# Designing a minibinder for an Arsenophonus fimbrial chaperone

The target is a fimbrial biogenesis chaperone from Arsenophonus, or possibly one domain of it. Its site combines an exposed strand edge, a hydrophobic patch and several charged side chains.

Target sequence: MINVSQPILYRFSTFLFLTLIMFLPTAKSANHVMLWPMDPVLTAKDNATEFWIENKGSEPTTMQIRVISWQQVDGKDRYSNQQVVVASPPFMRIEPGQKQLIRLIKQAPVPAGKEVAYRLLADEILTAENLALPKFGLNMQMRFSLPLFVYGEGVNYIRNSGNPIQLDQKYLVGS

Starting binder, 81 residues: MTPEEEARLRALAEEVLEEQAEMFKENLRRRGRPAFHPEETMYIPDGGDLVILTIKARIVRKPDGSIVVEMLGFEVEREKR

A model of the two together, with the target as the first chain:
């Protein structure tokens, strides 16, 4: 009767852990999309900025795009609906190998001298096709939450990012 | 959440972040910024419950020009049904 409770608990825990590891599938490709940029910005001069989603997977991807307000109050994030920045289109189906442009459109300026924070939400909407081919062996829905900063007049922001690939002669020759 | 469940979810989070690393690195390569901090949330059905796993990451350009993808942490919430 000695040590029965302790060895049994350790053996059950070890067995469960090993069983879980053995049943975890090898990830084939969980990253089906390329998002760019993942840190978009709207300066005071910008009326809109571009956001791109490329489907690098072998299955169609359905995405929903939203922008919500982001504040930190007492060290905690608070989110709310807002009308300053809209995504167009807000919903799309992207076929394998295709790219989708989403415009992030500033409907109204933010106050001068201010940086106003938003979250750009890119949600994968599961379809019957996705459920038949689970990611990482799991039926899961992905959400990317990206920072989006909007600047008022008088705030200096130096954009170091390139634009998405543009259809000019330089890029067409190099691709 | 048990320590075993936490280890399992951490392993999943690391696997997800590893599979997405090239997307994050490509984003940083196209920009002159030294770093950025994406967040990802996964909604995972489990035995009638919903597991909500949020990964917080940092992608940083090192002084030697290499780019590193780093998990700062993850948060787990379980919604019971």
């Amino acid at each position: 009767m000695i040590n029965v409770s302790q060895p049994i608990l350790y053996r059950f825990s070890t067995f469960l852990f090993l069983t879980l590891i053995m049943f975890l599938p090898t990830a084939k490709s969980a990253n089906h999309v390329m998002l760019w940029p993942m840190d978009p910005v709207l300066t005071a001069k910008d009326n809109a900025t571009e956001f791109w989603i490329e489907n690098k997977g072998s299955e169609p991807t359905t995405m929903q795009i939203r922008v919500i307000s982001w504040q930190q109050v007492d060290g905690k994030d608070r989110y709310s609906n807002q009308q300053v920045v809209v995504a167009s289109p807000p919903f799309m189906r992207i076929e394998p190998g295709q790219k989708q442009l989403i415009r992030l459109i500033k409907q109204a300026p933010v106050p001068a001298g201010k940086e106003v924070a938003y979250r750009l939400l890119a949600d994968e909407i599961l379809t019957a096709e996705n459920l038949a081919l689970p990611k990482f062996g799991l039926n899961m829905q992905m959400r990317f939450s990206l920072p989006l900063f909007v600047y008022g007049e008088g705030v200096n922001y130096i954009r170091n990012s390139g634009n998405p690939i543009q259809l000019d002669q330089k890029y067409l020759v190099g691709s | 959440m048990t320590p075993e469940e936490e280890a399992r979810l951490r392993a999943l989070a690391e696997e997800v972040l590893e599979e997405q690393a090239e997307m994050f690195k490509e984003n940083l390569r196209r920009r002159g910024r030294p770093a950025f901090h994406p967040e990802e949330t996964m909604y995972i059905p489990d035995g009638g419950d919903l597991v909500i796993l949020t990964i917080k990451a940092r992608i940083v350009r090192k002084p030697d020009g290499s780019i590193v993808v780093e998990m700062l942490g993850f948060e787990v919430e379980r919604e019971k049904r």

The binder's first strand pairs with the target's backbone at Gln141, Arg143 and Ser145. Its first helix lies across target residues Phe136, Phe144 and Met34 to Asp39. All structures and outcomes here are computed, not measured. Each design is compared with the incumbent, the best one so far.

## R31S

In the helix, binder Arg31 forms a salt bridge with target Asp39 but also sits near target Arg159. What should we expect from serine? Probably improved binding, and this design becomes the incumbent. Ser31 makes no steady contact, so relief from the neighbouring positive charge may be worth more than the salt bridge.

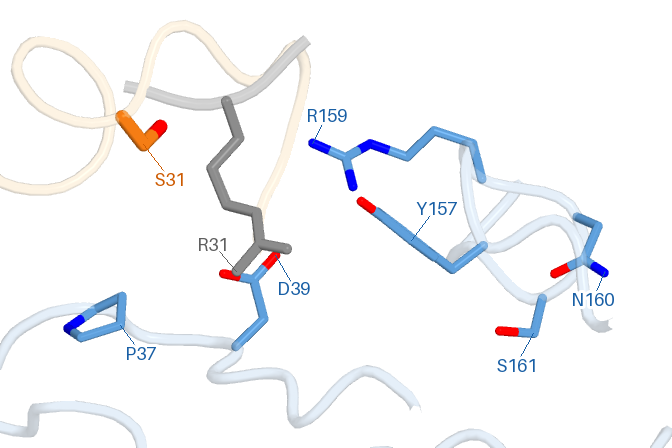
R31S near target Asp39 and Arg159, with the old side chain gray, the new one orange and target residues blue. The close-ups each come from a single predicted structure, whose polar contacts are dashed; some don't hold up in repeat predictions, and the text doesn't count them.

## V16A/E19L

On the same helix, Val16 grazes the target's Met140 and Met142, while Glu19 rests on its Phe136. Is predicted binding stronger or weaker with alanine and leucine? Weaker, so the incumbent stays. The pose shifts, Ala16 has no steady partner, and Leu19 trades Phe136 for target Lys28. Poorer cover of this hydrophobic surface may be the cost, though either mutation could be responsible.

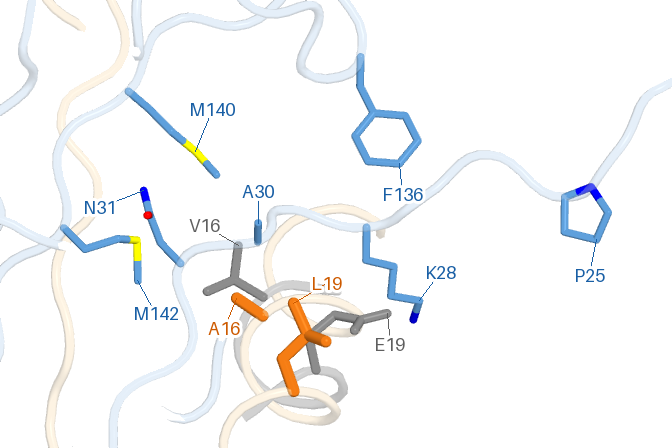
V16A/E19L near target Lys28, Phe136, Met140 and Met142.

## K80R

Binder Lys80, in the terminal loop, has no steady target contact. Would binding suffer with arginine? No, it is predicted to hold steady, and lysine stays. Arginine keeps the charge and finds no partner either.

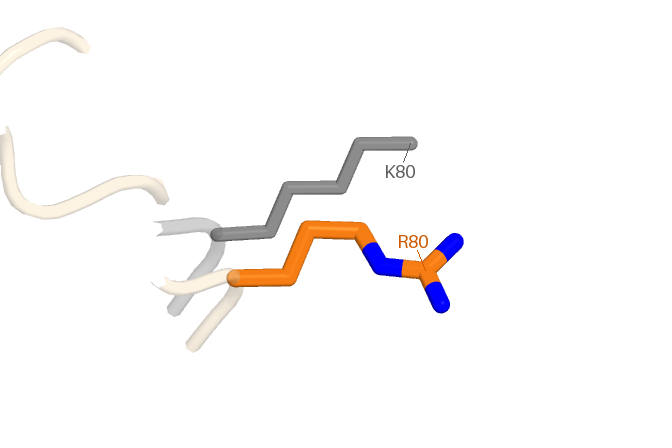
K80R, with no target residue close enough to draw.

## E15D/M42F

The helix's Glu15 touches target Phe136, and the strand's Met42 lies against target Met140 and Met142. What is the likely result of shortening one and making the other aromatic? Probably diminished binding, so neither is kept. Both retain their partners, but target Phe144 loses binder Gln20 and gains binder Phe24. The contacts do not clearly explain the decline.

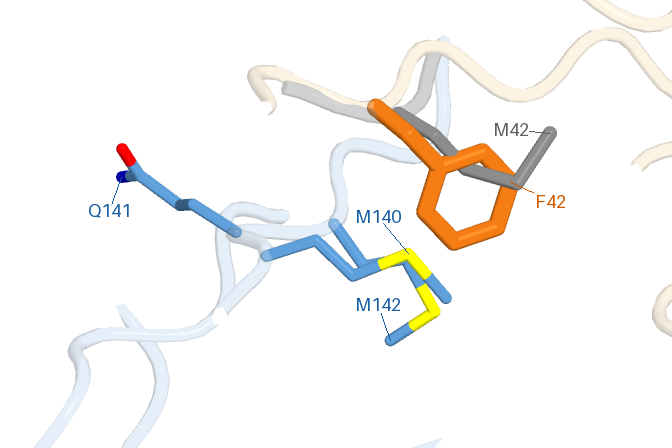
M42F beside target Met140, Gln141 and Met142.

## E39R/E40D

Binder Glu39 pairs its backbone with target Ser145 and sits near the like charge of target Asp77. Its strand neighbour Glu40 touches target Phe144. Do arginine and aspartate make predicted binding stronger or weaker? Weaker, and both are dropped.

Arg39 gains a salt bridge to Asp77 and a hydrogen bond to target Tyr79, while Asp40 stays on Phe144. But the pose shifts, and the helix loses contacts with target Phe136 and Leu138, which may outweigh the local gain.

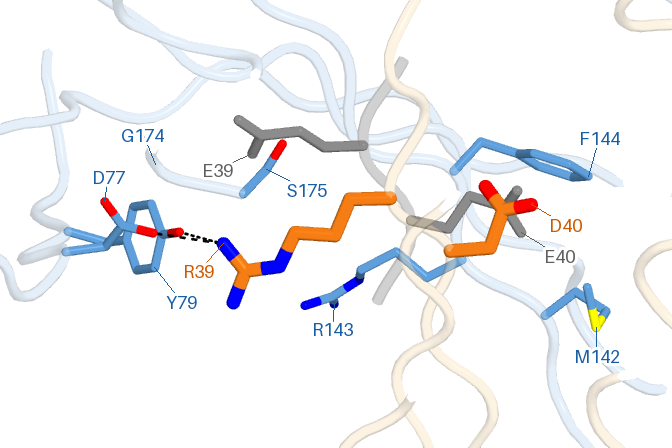
E39R/E40D near target Asp77, Tyr79 and Phe144.

## G32N

Gly32, in the loop after the helix, has no lasting contact with the target. Would asparagine hurt binding? No, the prediction is about level, and glycine remains. The added amide finds no steady target partner.

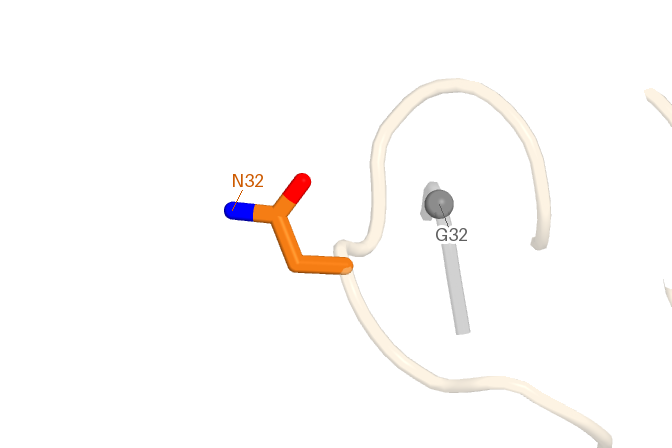
G32N, with no target residue within drawing range.

## F36L

Further along that loop, Phe36 presses against the target's Met38 and Asp39. What should leucine do? It is predicted to improve binding greatly, giving a new incumbent.

Leu36 itself touches only Asp39, but binder Pro38 now meets target Met38, binder Met23 reaches target Phe144, and Ser31 hydrogen-bonds to Asp39. The smaller side chain plausibly lets its neighbours settle closer.

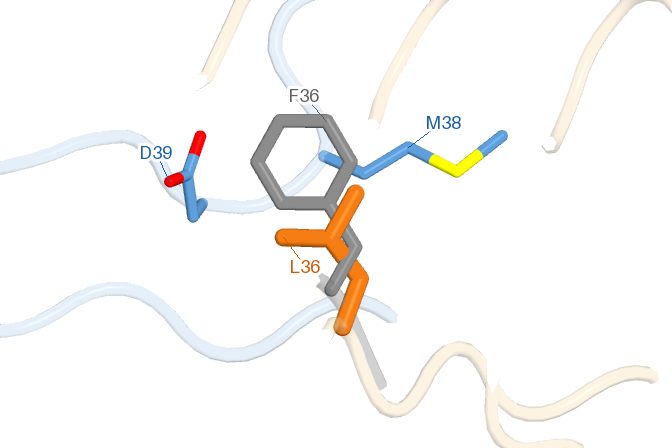
F36L beside target Met38 and Asp39.

## Q20N

The helix's Gln20 rests on target Phe144. With a shorter amide, is predicted binding stronger or weaker? Weaker, so glutamine stays. Asn20 still reaches Phe144. Binder Tyr43 gains a hydrogen bond to target Arg143 and Glu19 meets target Lys28, while Ile44 loses target Leu138. These mixed changes offer no clear cause.

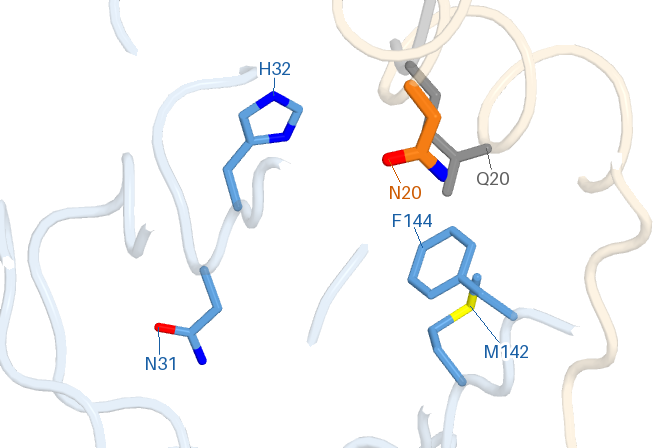
Q20N near target Asn31, Met142 and Phe144.

## E39Y/M42F

In this incumbent, binder Glu39 has a salt bridge to target Arg119 as well as its backbone bond to Ser145. Met42 lies on target Met140 and Met142. Would binding suffer with aromatics at both strand positions? Yes, severely by the prediction, and neither is retained.

The pose shifts. Tyr39 meets target Trp70 and Arg119 but loses the Ser145 bond, Phe42 leaves Met140, and Ser31 loses its hydrogen bond. Together, the rings may disturb the strand pairing.

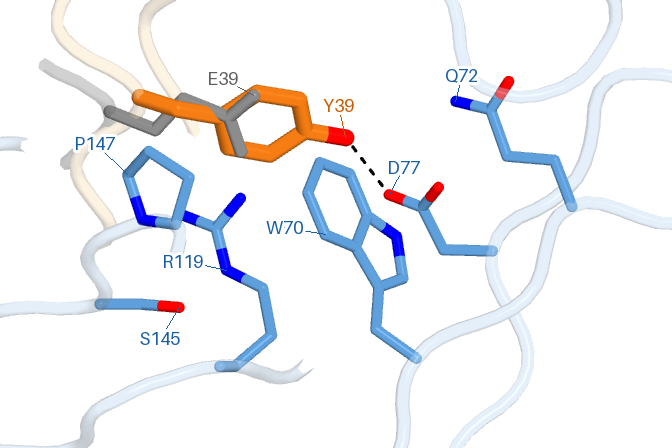
E39Y near target Trp70, Arg119 and Ser145, with the old binder laid onto the new pose.

## Q20H/L36Y

Binder Gln20 touches target Phe144, and Leu36 touches target Asp39. What do we expect from histidine and tyrosine? Probably much diminished binding, so the incumbent stands.

In a shifted pose, His20 leaves Phe144 and only brushes its surroundings, while Tyr36 lies on target Met38. Binder Met23 and Asn27 both lose contacts with that methionine, and Asn27 also leaves target Trp36. Crowding by a ring at binder position 36 would fit the earlier leucine result, but histidine may share the blame.

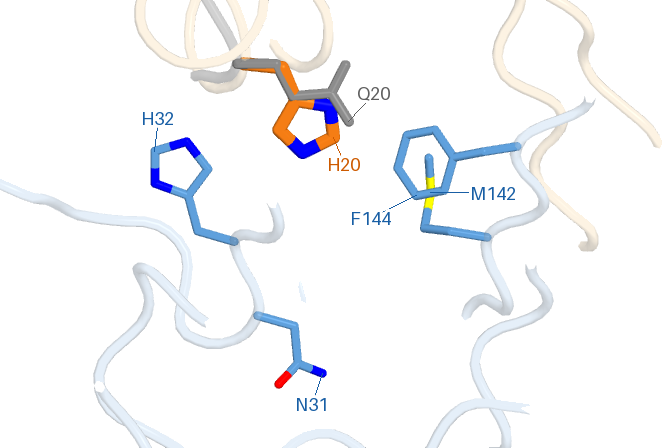
Q20H near target Asn31, His32, Met142 and Phe144.

## Q20N/E40V

Gln20 on the helix and Glu40 on the strand both touch target Phe144. Do asparagine and valine make predicted binding stronger or weaker? Stronger, and both enter the incumbent.

Each still touches Phe144, now joined by binder Phe24. Tyr43 hydrogen-bonds to target Arg143, though Met42 leaves target Met142. Since Q20N alone fared worse against the same incumbent, valine appears to make the difference. It suits a strand, and it is probably a better neighbour for an aromatic ring than a carboxylate is.

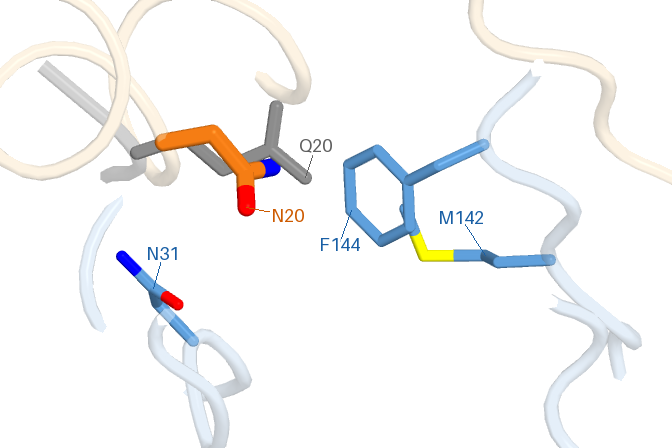
Q20N beside target Asn31, Met142 and Phe144.

## R33Y

The loop's Arg33 forms a salt bridge with target Asp39 and touches target Ile165. Would tyrosine cost binding? Yes, according to the prediction, so arginine stays. Tyr33 touches the target's Asp39 and Asn160 and hydrogen-bonds to its Tyr157, but that apparently cannot replace the charge pair.

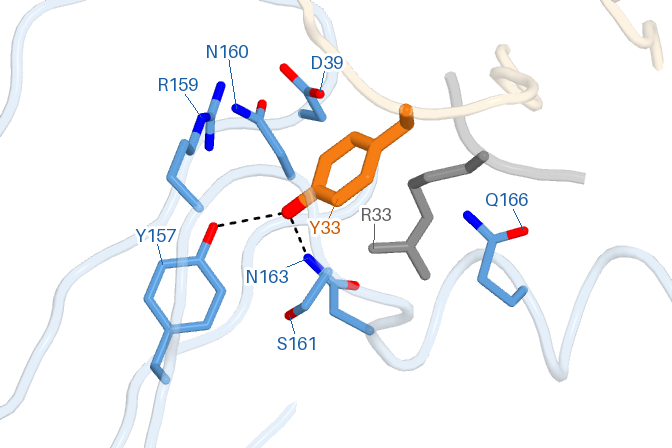
R33Y near target Asp39, Tyr157 and Asn160.

## E39Y

Binder Glu39 lies against target Arg119 and forms a salt bridge with it, close to target Asp77. What is expected of tyrosine on its own? Probably unchanged binding, and glutamate is retained.

Tyr39 still lies against Arg119, hydrogen-bonds to Asp77, and this time preserves the backbone bond to target Ser145. These contacts seem to offset the lost salt bridge. The earlier steep decline may therefore reflect M42F or the combination, although the incumbent has also changed.

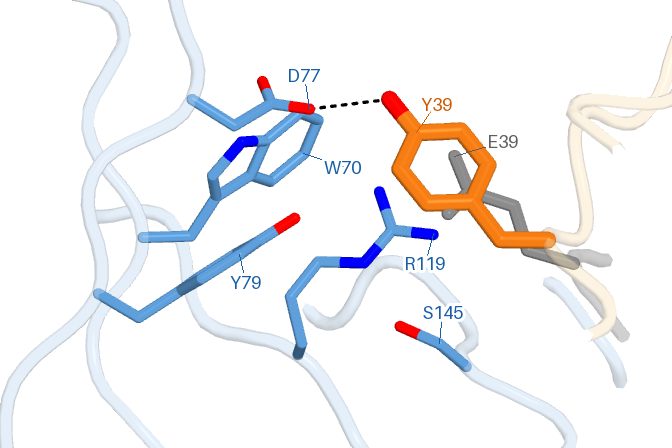
E39Y among target Asp77, Arg119 and Ser145.

## E19W

The helix's Glu19 touches target Ser29 and Phe136. Is predicted binding stronger or weaker with tryptophan? Neither, so glutamate stays. Trp19 spreads over the target's Ala30, Asn31, Lys135 and Phe136, but binder Phe24 loses target Phe144, perhaps cancelling any benefit.

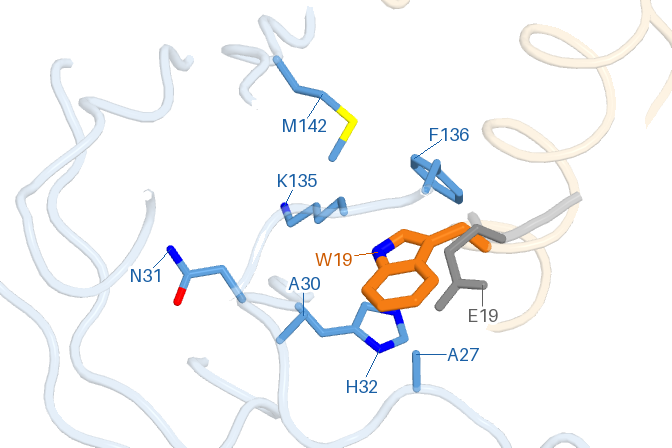
E19W near target Ala30, Asn31, Lys135 and Phe136.

## R33K

Binder Arg33 pairs with target Asp39 and touches target Ile165. Would binding suffer with lysine? No, it is expected to hold, and the incumbent is unchanged. Lys33 keeps the salt bridge and touches target Asn160, although Ser31 loses its hydrogen bond. Set beside the tyrosine result, this suggests that positive charge is what matters here.

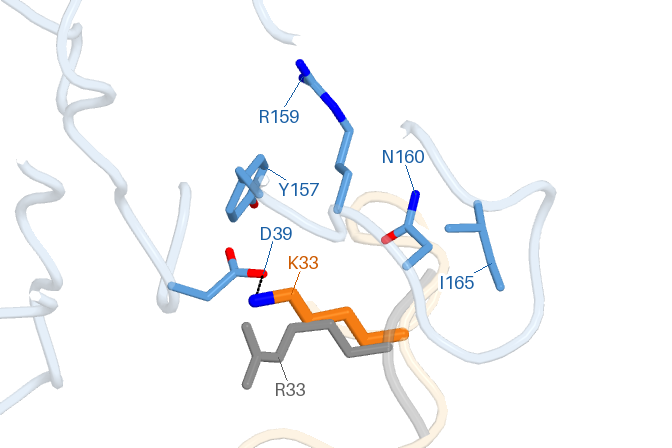
R33K near target Asp39, Asn160 and Ile165.

## V16Y/N20Y

A helical turn apart, binder Val16 and Asn20 touch target Phe136 and Phe144, respectively. What should two tyrosines do? Probably diminish binding, so neither is adopted.

Both rings reach Phe144, with Tyr16 also on target Met142 and Tyr20 on target His32. Yet binder Leu12, Glu15 and Glu19 all lose Phe136. The extra bulk may prop the helix away from it.

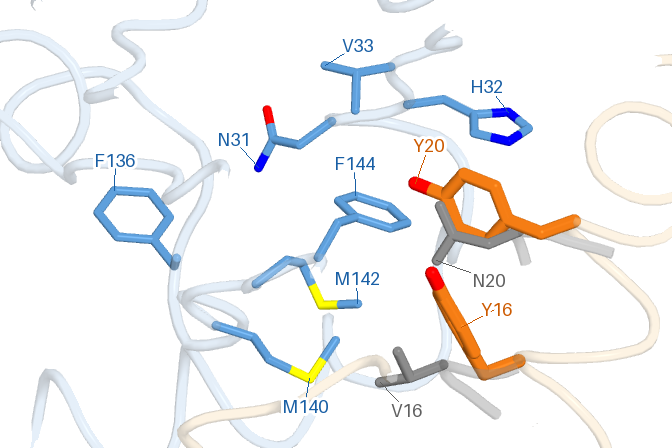
V16Y/N20Y near target His32, Phe136, Met142 and Phe144.

## E39A

Binder Glu39 sits between the target's Arg119, its salt-bridge partner, and the like-charged Asp77. Is predicted binding stronger or weaker with alanine? Far weaker, so glutamate remains.

Ala39 escapes the repulsion but keeps only the backbone bond to target Ser145. Since tyrosine alone was tolerated, the position seems to need a side chain that reaches Arg119 and makes a polar contact, charged or not.

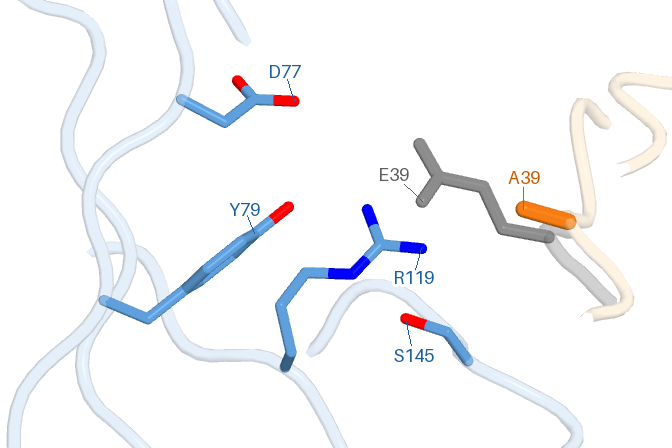
E39A near target Asp77, Arg119 and Ser145.

## E26Q

The helix's Glu26 rests against target Met34. Would removing its charge hurt binding? No, little change is predicted, and glutamate stays. Gln26 only skims Met34, and binder Phe24 loses target Phe144. Neither the charge nor these contacts appear decisive.

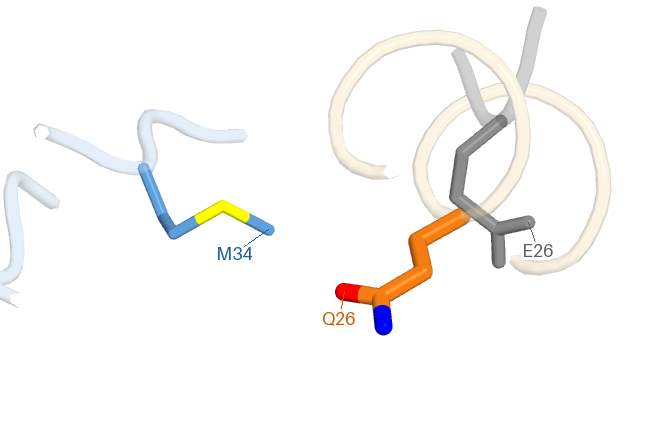
E26Q beside target Met34.

## What this target wants

The best design carries Q20N/R31S/F36L/E40V. It is predicted to bind far better than the start, and its interface is modelled with confidence.

Final binder: MTPEEEARLRALAEEVLEENAEMFKENLRRSGRPALHPEVTMYIPDGGDLVILTIKARIVRKPDGSIVVEMLGFEVEREKR

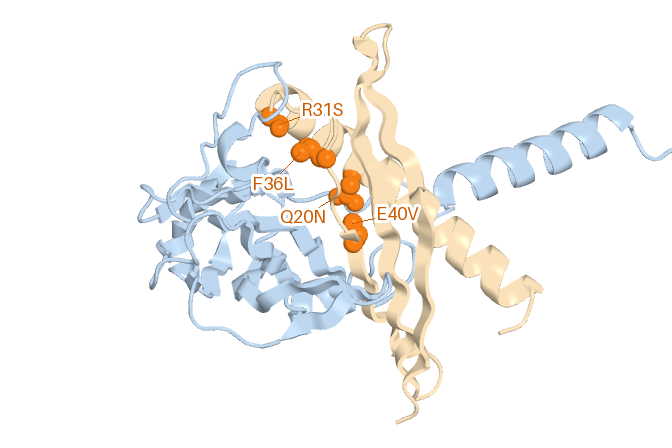
The final complex, with the target pale blue, the binder pale orange and side chains that differ from the start as orange spheres.

The predictions favor an intact strand pairing, from binder positions 39, 41 and 43 to target Ser145, Arg143 and Gln141. Along that strand, they favor glutamate or tyrosine at 39, reaching target Arg119, and valine at 40, against target Phe144. Met42 and Ile44 cover target Met140.

On the helix, Leu12, Glu15, Val16 and Glu19 surround target Phe136, while Asn20, Met23 and Phe24 meet Phe144. Asn27 hydrogen-bonds to the target backbone at Leu35 and Met38. Several of these were never mutated, so their importance is inferred from contacts alone. Around target Asp39, the predictions favor serine at binder position 31, a positive charge at 33 and leucine at 36.

They disfavor arginine at 31, tyrosine at 33, phenylalanine at 36 and alanine at 39. Rings at 16, 20 and 42 also warrant caution, though they were tried only in paired mutations. New contacts are generally not favored when they come at the cost of the strand pairing or the helix's hold on the target.